Substitutions in a nanobody against an S-adenosylmethionine decarboxylase family protein

The starting design is a 121-residue nanobody that sits against a largely helical face of its target, an S-adenosylmethionine decarboxylase family protein from Pirellulaceae (possibly a single domain of it). Every structure and outcome described here is computed, not measured. Residues are numbered sequentially along each chain, without an antibody numbering scheme.

Target sequence: MQGNRPALSNPFSGGTEWLIDAQGCSVERLTDPVVLRALCDQVLADLQLNIVAEPIFHRFGGPGGVTGMYLLSESHLTCHTYPEVGFATFNLYCCRQRRAWPWDQALRDALGAADVCVRKVDRQVIHTAQDDKPQDGQLTGHRSVTAGGCSK

Starting nanobody: DVQLQESGGGSVQAGGSLTLSCTASGLISSFYNMGWYRQAPGKERELIATITSSGGTSYKDSVQGRFIITRDNTGDNTKSTVTLQMNRLKPEDTAVYYCNTFDLKAVRETWGQGTRVTVSS

Backbone model:
């Protein structure tokens, strides 16, 4: 089972999705689009991601949840908050590999989060067909693992 | 509270350069950003450049390569000076430029009063 050891000069990658979930957040901060914008702006600057268009932020009626959306030159960032249960989500999609951002400390500081879970999902391009003639049950991908401080 | 002092605005011919400066005093956390916004007549205020307490920078795509934001890295959190070097200015860059700070730990935003930049053709 060593299908992906060869050197790869394939220029295409599907990118990386970062999934961030924060629990136990302050209701007041989760209803505040200005706080959420400042936090997202911090992420962009620290990761050197440039804005293509003005971001969209919308505060919903009822509990006052906020959705934010950024179109970036090589990525996009979204967030949504659930003030009624103290929960916030962020999605950062990067077309290329980016370093991890310190979400845990940042969300504790800016949103009062009690727990933060960060998951990284690689959007793999699967190149299995042409050179894998021998076996029919071709299994050349990587498996996910459970574990490590976050639930799936 | 945070106090902001802006300077460096003025008039310049197209193709010229200007440097804006903003000094923030009273920042008390190690988790903040500072930035520059601009507002042209009849338009909405727009973010131009951000610099974070850790030195990260981002730009609006239309000014990347022409504008450079820097910060004095020798200051403490009670005083920080941010500079926007604006090169190859165009008439479209004519606007009032505002310094902004946001302390994410204290949840406190502060705006400067603005400095006018005029680029004549």
């Amino acid at each position: 089972m060593q299908g992906n050891r060869p050197a790869l000069s394939n220029p295409f990658s599907g990118g990386t999705e970062w999934l961030i979930d924060a629990q136990g957040c302050s209701v007041e901060r989760l209803t505040d689009p200005v706080v959420l914008r400042a936090l997202c702006d911090q992420v962009l600057a620290d990761l050197q991601l440039n804005i293509v268009a003005e971001p969209i932020f919308h505060r919903f009626g009822g509990p006052g949840g906020v959705t934010g959306m950024y179109l970036l030159s090589e990525s996009h960032l979204t967030c949504h908050t659930y003030p009624e249960v103290g929960f916030a989500t962020f999605n950062l999609y990067c077309c290329r590999q980016r370093r991890a951002w310190p979400w845990d400390q940042a969300l504790r500081d800016a949103l009062g989060a009690a727990d933060v879970c960060v998951r990284k999902v690689d959007r793999q391009v699967i190149h299995t067909a042409q050179d894998d003639k021998p076996q029919d049950g071709q299994l050349t991908g990587h498996r996910s693992v459970t574990a490590g401080g976050c639930s799936k | 509270d945070v106090q902001l002092q802006e300077s460096g605005g003025g008039s310049v011919q197209a193709g010229g350069s200007l440097t804006l400066s903003c000094t923030a005093s009273g920042l008390i956390s190690s988790f903040y950003n500072m930035g520059w916004y601009r507002q042209a007549p009849g338009k909405e205020r727009e973010l131009i450049a951000t610099i974070t307490s850790s030195g990260g920078t981002s730009y609006k795509d239309s000014v990347q390569g022409r504008f450079i934001i820097t910060r004095d890295n020798t200051g403490d959190n009670t005083k920080s000076t941010v500079t926007l070097q604006m090169n190859r200015l165009k008439p479209e860059d004519t606007a009032v430029y505002y310094c902004n700070t946001f302390d994410l730990k204290a949840v406190r935003e502060t705006w400067g009063q603005g400095t006018r930049v005029t680029v004549s053709s």

CDR1 and CDR2 lie along the target helix carrying Ala38, Gln42, Ala45 and Asp46. The end of CDR2 and the adjoining framework make backbone hydrogen bonds with the target's Ile51 in the following loop. CDR3 covers a greasy patch around the target's Val35 and Leu39 and reaches its Arg29. Each candidate is compared with the reference, the best design so far, which is initially the starting design.

The first candidate has tryptophan in place of Ser58 in CDR2 and glutamine in place of Lys105 in CDR3. The serine rests on the target's Leu44 and Ala45, the lysine on its Asp109. Under these substitutions, predicted affinity goes down sharply, and the reference stays. No reliable pose emerges. Tryptophan may crowd the helix, or the positive charge may be missed, but the effects cannot be separated.

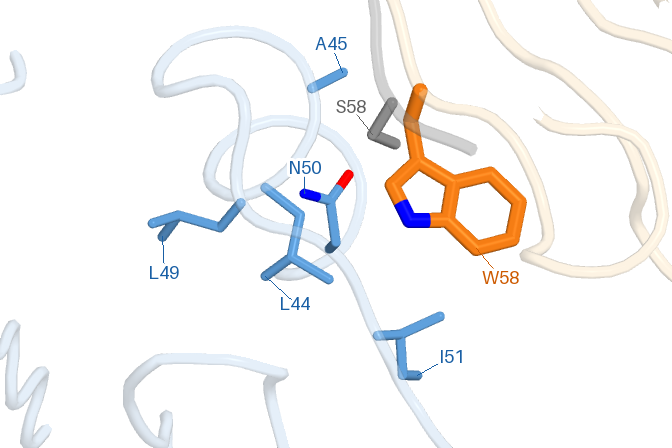
Tryptophan in place of Ser58 near the target's Leu44, Ala45 and Ile51, with the old side chain gray, the new one orange and target residues blue. Dashes in these pictures mark polar contacts in a single prediction; the text follows the consensus of the predictions, so the two can differ.

Next come alanine in place of Ser54 in CDR2 and tyrosine in place of Val107 in CDR3. The serine hydrogen-bonds to the target's Asp46, and the valine touches its Arg29. In this binder, the pair boosts predicted binding, and both substitutions enter the reference. Tyr107 spreads over the target's Glu28, Arg29, Asp32 and Val35 and hydrogen-bonds to Asp32, while Ala54 only grazes Asp46. The binder's Lys60 gains a salt bridge to the target's Glu54, although CDR2 loses some contact with the helix. This candidate alone cannot apportion the credit.

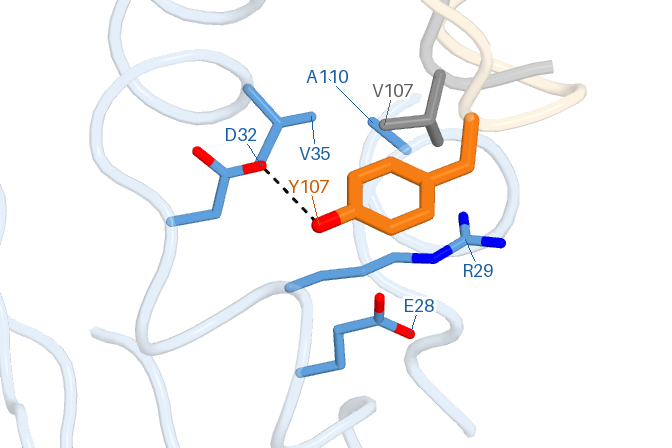
Tyrosine in place of Val107, with the target's Glu28, Arg29, Asp32 and Val35.

Valine in place of Tyr107 then removes the ring and its bond to the target's Asp32, keeping the binder's Ala54. Here is the call: predicted binding is far down, so tyrosine stays. Valine reaches only the target's Arg29, which points to tyrosine's wider coverage as the source of the earlier gain.

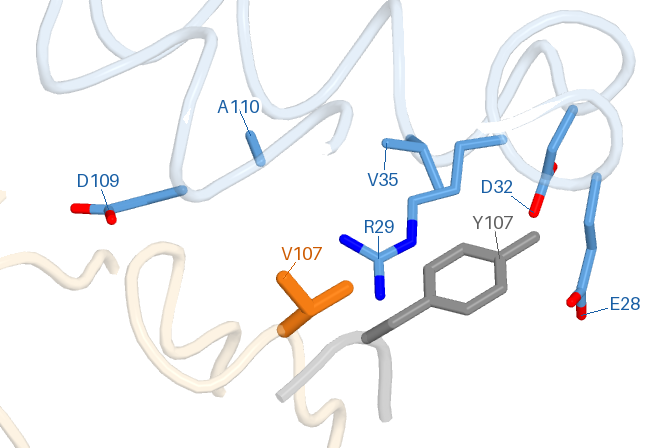
Valine in place of Tyr107, with the target's Glu28, Arg29, Asp32 and Val35.

In CDR1, Asn33 hydrogen-bonds to the backbone of the target's Ala38. Under tyrosine in place of Asn33, modelled affinity falls steeply, and the candidate is dropped. Its placement is uncertain, but a large ring probably cannot fit where a short amide meets the helix.

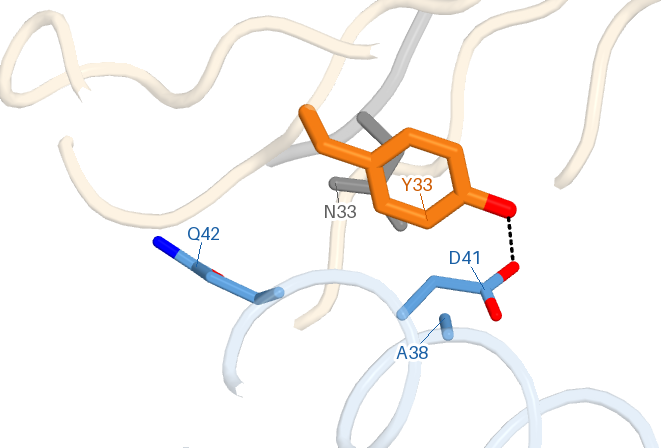
Tyrosine in place of Asn33, with the target's Ala38, Asp41 and Gln42.

Another candidate has aspartate in place of Tyr107, whose ring spans the target's Glu28, Arg29, Asp32 and Val35. This is predicted to reduce binding greatly, and the reference stands. There is no dependable pose. Aspartate lacks the ring's surface and would probably be repelled by the target's Glu28 and Asp32.

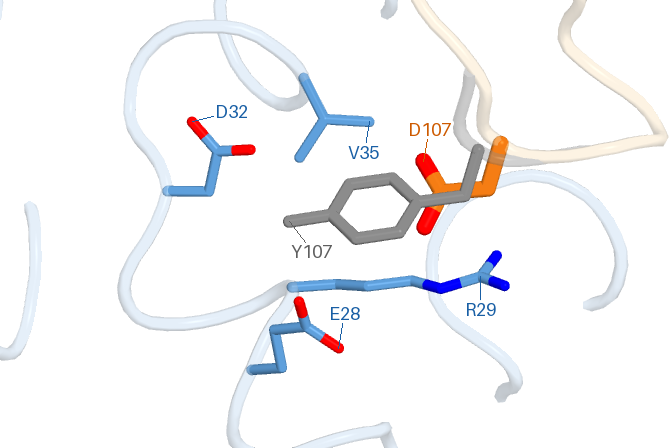
Aspartate in place of Tyr107, overlaid on the reference pose near the target's Glu28, Arg29 and Asp32.

Tyr32 in CDR1 hydrogen-bonds through its backbone to the target's Gln42. The call for isoleucine in place of Tyr32 is that computed binding is far down, so it is not kept. No convincing complex forms. The contact does not explain the loss, since isoleucine has the same backbone groups.

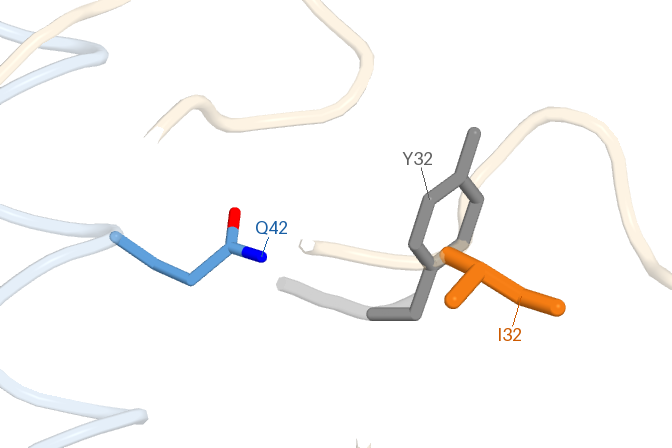
Isoleucine in place of Tyr32, overlaid on the reference pose near the target's Gln42.

The next candidate combines isoleucine in place of Gly56 in CDR2 with phenylalanine in place of Leu104 in CDR3. The glycine brushes the target's Ala45, and the leucine nestles among its Ala38, Leu39, Gln42 and Ala110. Under this pair, expected affinity drops heavily, and neither is kept. The pose is unresolved. Both add bulk, so either could be crowding the interface.

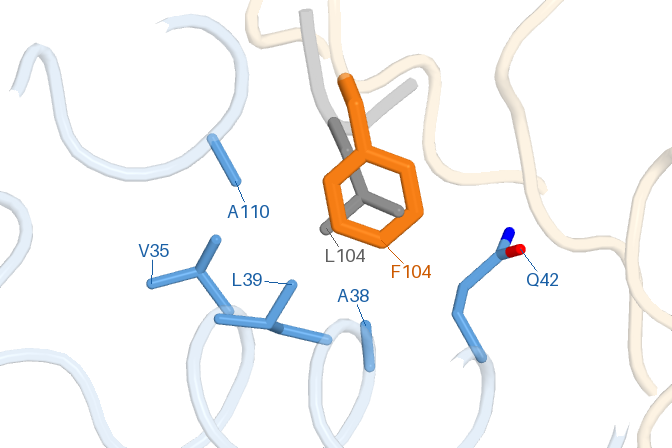
Phenylalanine in place of Leu104, overlaid on the reference pose near the target's Ala38, Leu39, Gln42 and Ala110.

Phe31 in CDR1 lies against the target's Gln42, Ala106 and Asp109. In this binder, arginine in place of Phe31 greatly reduces predicted binding and is set aside. No trustworthy pose results. Although arginine could in principle pair with the target's Asp109, the site seems to prefer a nonpolar ring.

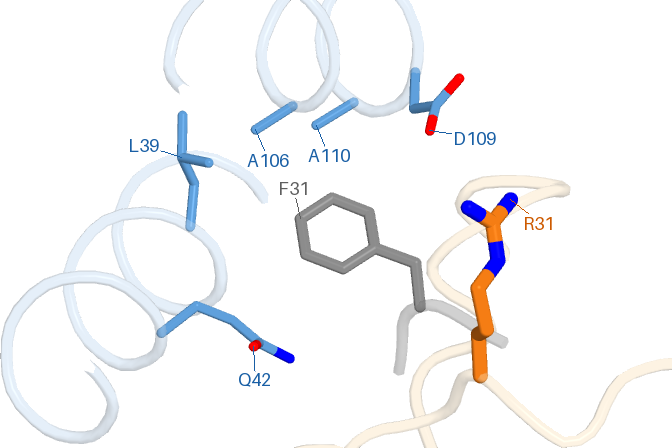
Arginine in place of Phe31, overlaid on the reference pose near the target's Gln42, Ala106 and Asp109.

Valine in place of Ala54 now accompanies arginine in place of Tyr107. The alanine skims the target's Asp46, while the tyrosine covers the patch around its Asp32. Here is the call: modelled binding is far down, and the reference holds. The binder cannot be placed with confidence. Losing the ring may be sufficient explanation, but valine's share is unknown.

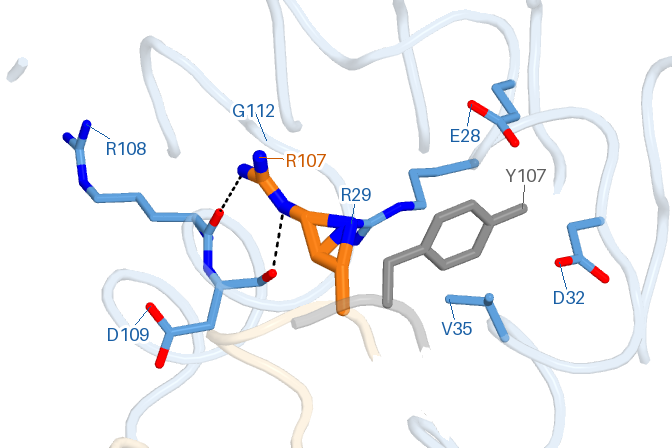
Arginine in place of Tyr107, with the target's Glu28, Arg29, Asp32 and Val35.

Isoleucine in place of Asn33 changes the side chain bonded to the backbone of the target's Ala38. Under it, predicted affinity goes down sharply, so asparagine remains. With no reliable pose for either isoleucine or tyrosine, the likely requirement is a compact hydrogen-bonding group.

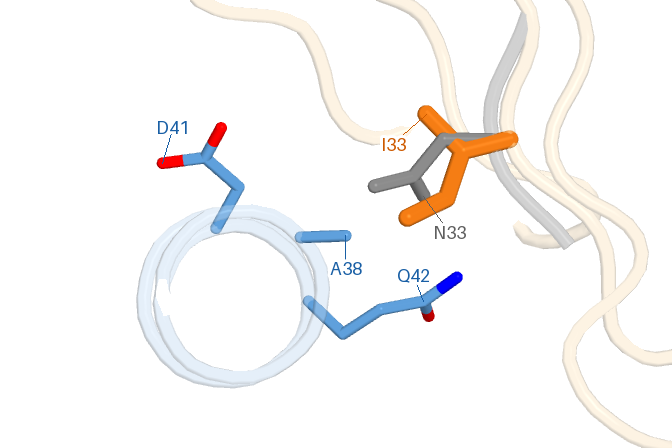
Isoleucine in place of Asn33, overlaid on the reference pose near the target's Ala38, Asp41 and Gln42.

Thr52 in CDR2 leans on the target's Gln42. Tyrosine in place of Thr52 greatly reduces computed binding and is discarded. The complex is not well defined, perhaps because the ring needs more room than the helix leaves.

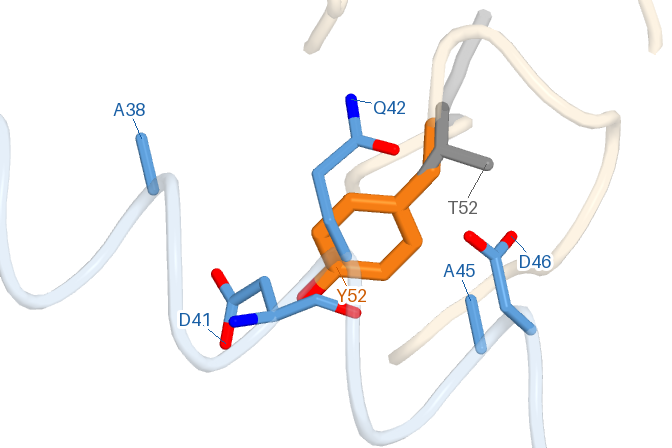
Tyrosine in place of Thr52, overlaid on the reference pose near the target's Gln42, Ala45 and Asp46.

Glutamine in place of Tyr107 offers a different polar group where tyrosine bonds to the target's Asp32. The call is that predicted binding is far down, and tyrosine is retained. Glutamine touches the target's Arg29 and Val35 and hydrogen-bonds to its Ala110 backbone, but misses Glu28 and Asp32. The binder's Phe31 also trades the target's Asp109 for Trp101. A hydrogen bond elsewhere apparently cannot replace what the ring and its hydroxyl provide.

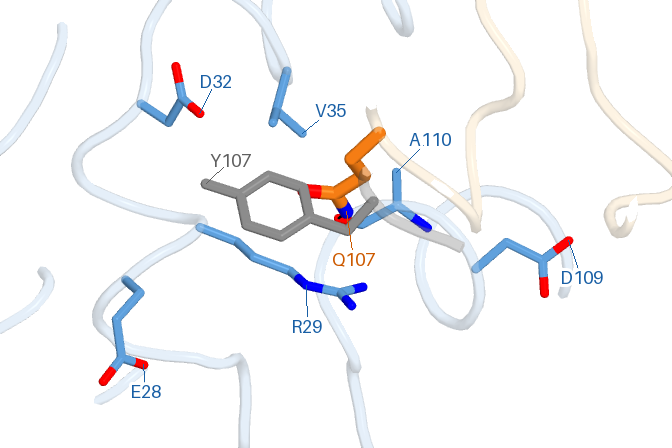
Glutamine in place of Tyr107, with the target's Arg29, Asp32, Val35 and Ala110.

Isoleucine in place of Thr52 puts a purely nonpolar side chain where threonine meets the target's Gln42. Under this substitution, expected affinity falls steeply, leaving the reference unchanged. No clear pose appears. Like tyrosine, isoleucine is larger than threonine, suggesting that space is tight.

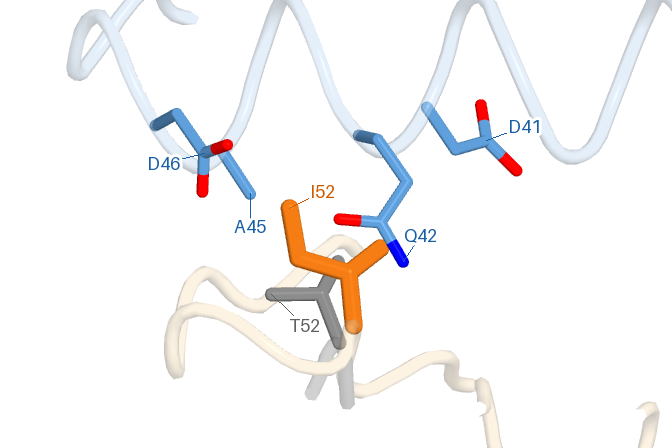
Isoleucine in place of Thr52, overlaid on the reference pose near the target's Gln42, Ala45 and Asp46.

Serine in place of Ala54 restores the starting residue where alanine makes only slight contact with the target's Asp46. In this binder, it boosts predicted binding and joins the reference. The hydrogen bond to Asp46 returns, a natural pairing of hydroxyl and carboxylate. Alanine seems to have been a cost that the binder's Tyr107 outweighed.

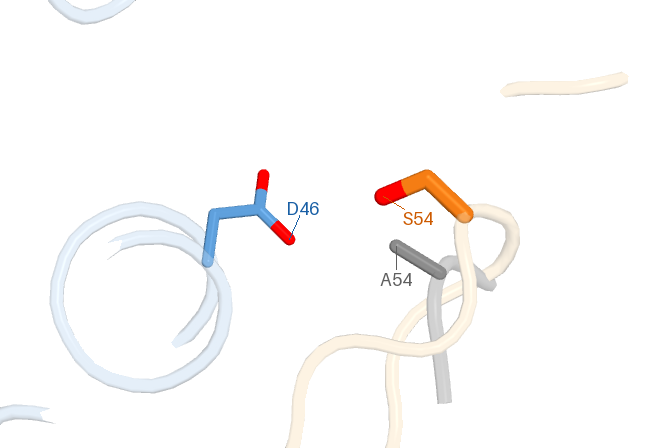
Serine in place of Ala54, with the target's Asp46.

Thr52 now both touches the target's Gln42 and hydrogen-bonds to its Asp46. Here is the call for serine in place of Thr52: modelled binding is up, and this becomes the reference. Serine keeps both interactions, and the binder's Ser53 gains a hydrogen bond to Gln42. In the framework, the binder's Leu47 leaves the target's Arg37 and forms a backbone hydrogen bond to its Glu54. Shedding a methyl group may let CDR2 settle closer, consistent with the losses for larger residues.

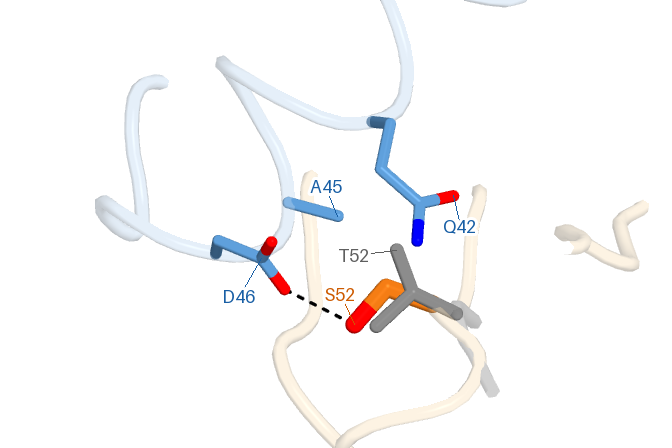
Serine in place of Thr52, with the target's Gln42, Ala45 and Asp46.

The binder's Gly56 lightly touches the target's Ala45 and Asp46. Under phenylalanine in place of Gly56, predicted affinity goes down sharply, so glycine stays. The pose is again uncertain. The loop may need glycine's flexibility or small size, which would also fit the earlier candidate carrying isoleucine here.

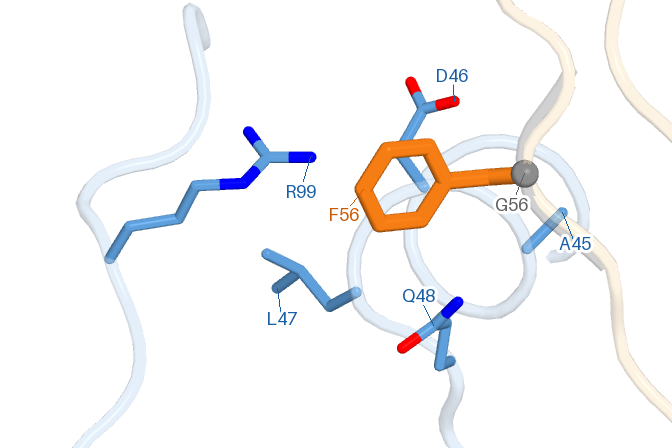
Phenylalanine in place of Gly56, overlaid on the reference pose near the target's Ala45, Asp46 and Gln48.

The binder's Ser58 rests on the target's Leu44 and Ala45 and now hydrogen-bonds to its Leu49 backbone. Glycine in place of Ser58 reduces computed binding and is not adopted. Glycine only just reaches Ala45, and backbone hydrogen bonds from the binder's Leu47 and Tyr59 to the target's Glu54 and Asn50 disappear. Serine probably helps anchor this stretch.

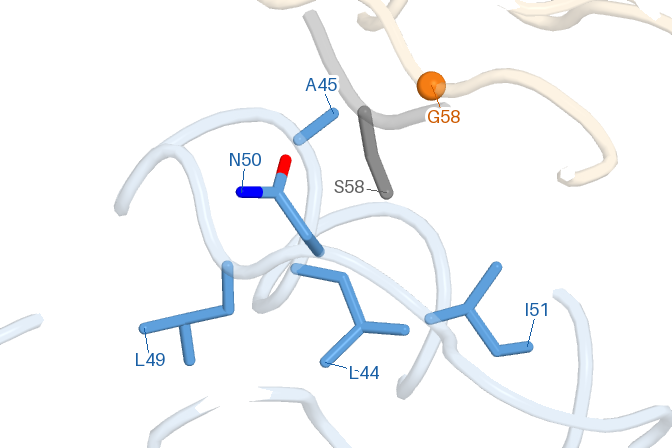
Glycine in place of Ser58, with the target's Leu44, Ala45 and Leu49.

The best design overall has serine in place of Thr52 and tyrosine in place of Val107. It is predicted to bind far better than the starting design, with a confidently modelled interface.

Final nanobody: DVQLQESGGGSVQAGGSLTLSCTASGLISSFYNMGWYRQAPGKERELIATISSSGGTSYKDSVQGRFIITRDNTGDNTKSTVTLQMNRLKPEDTAVYYCNTFDLKAYRETWGQGTRVTVSS

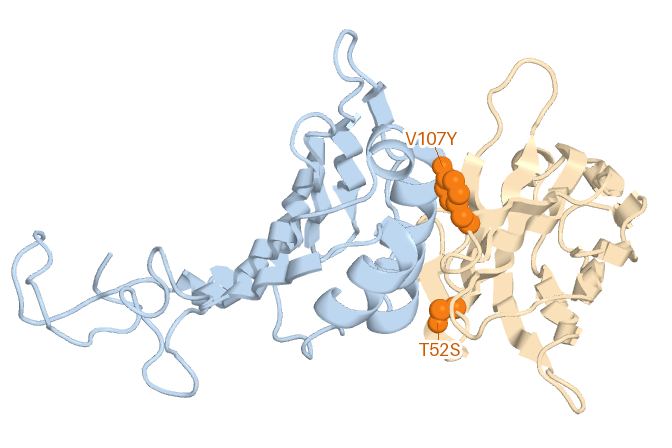
The final complex, with the target pale blue, the binder pale orange and side chains that differ from the start as orange spheres.

Against this target, the predictions favor tyrosine at binder position 107, covering the target's Glu28, Arg29 and Val35 while bonding to its Asp32. Along the central helix they favor small polar binder residues: Asn33 at the target's Ala38 and Gln42, Ser52 and Ser54 at its Asp46, and Ser58 at its Leu44 and Leu49. The binder's Phe31, Phe102 and Leu104 supply nonpolar packing, and its Tyr59 and Asp61 hold the target's Ile51 through the backbone, although of these only Phe31 is tested alone. The predictions argue against bulk at binder positions 33, 52 and 56, against removing the hydroxyls at 54 and 58, and against giving up the aromatic rings at 31, 32 and 107.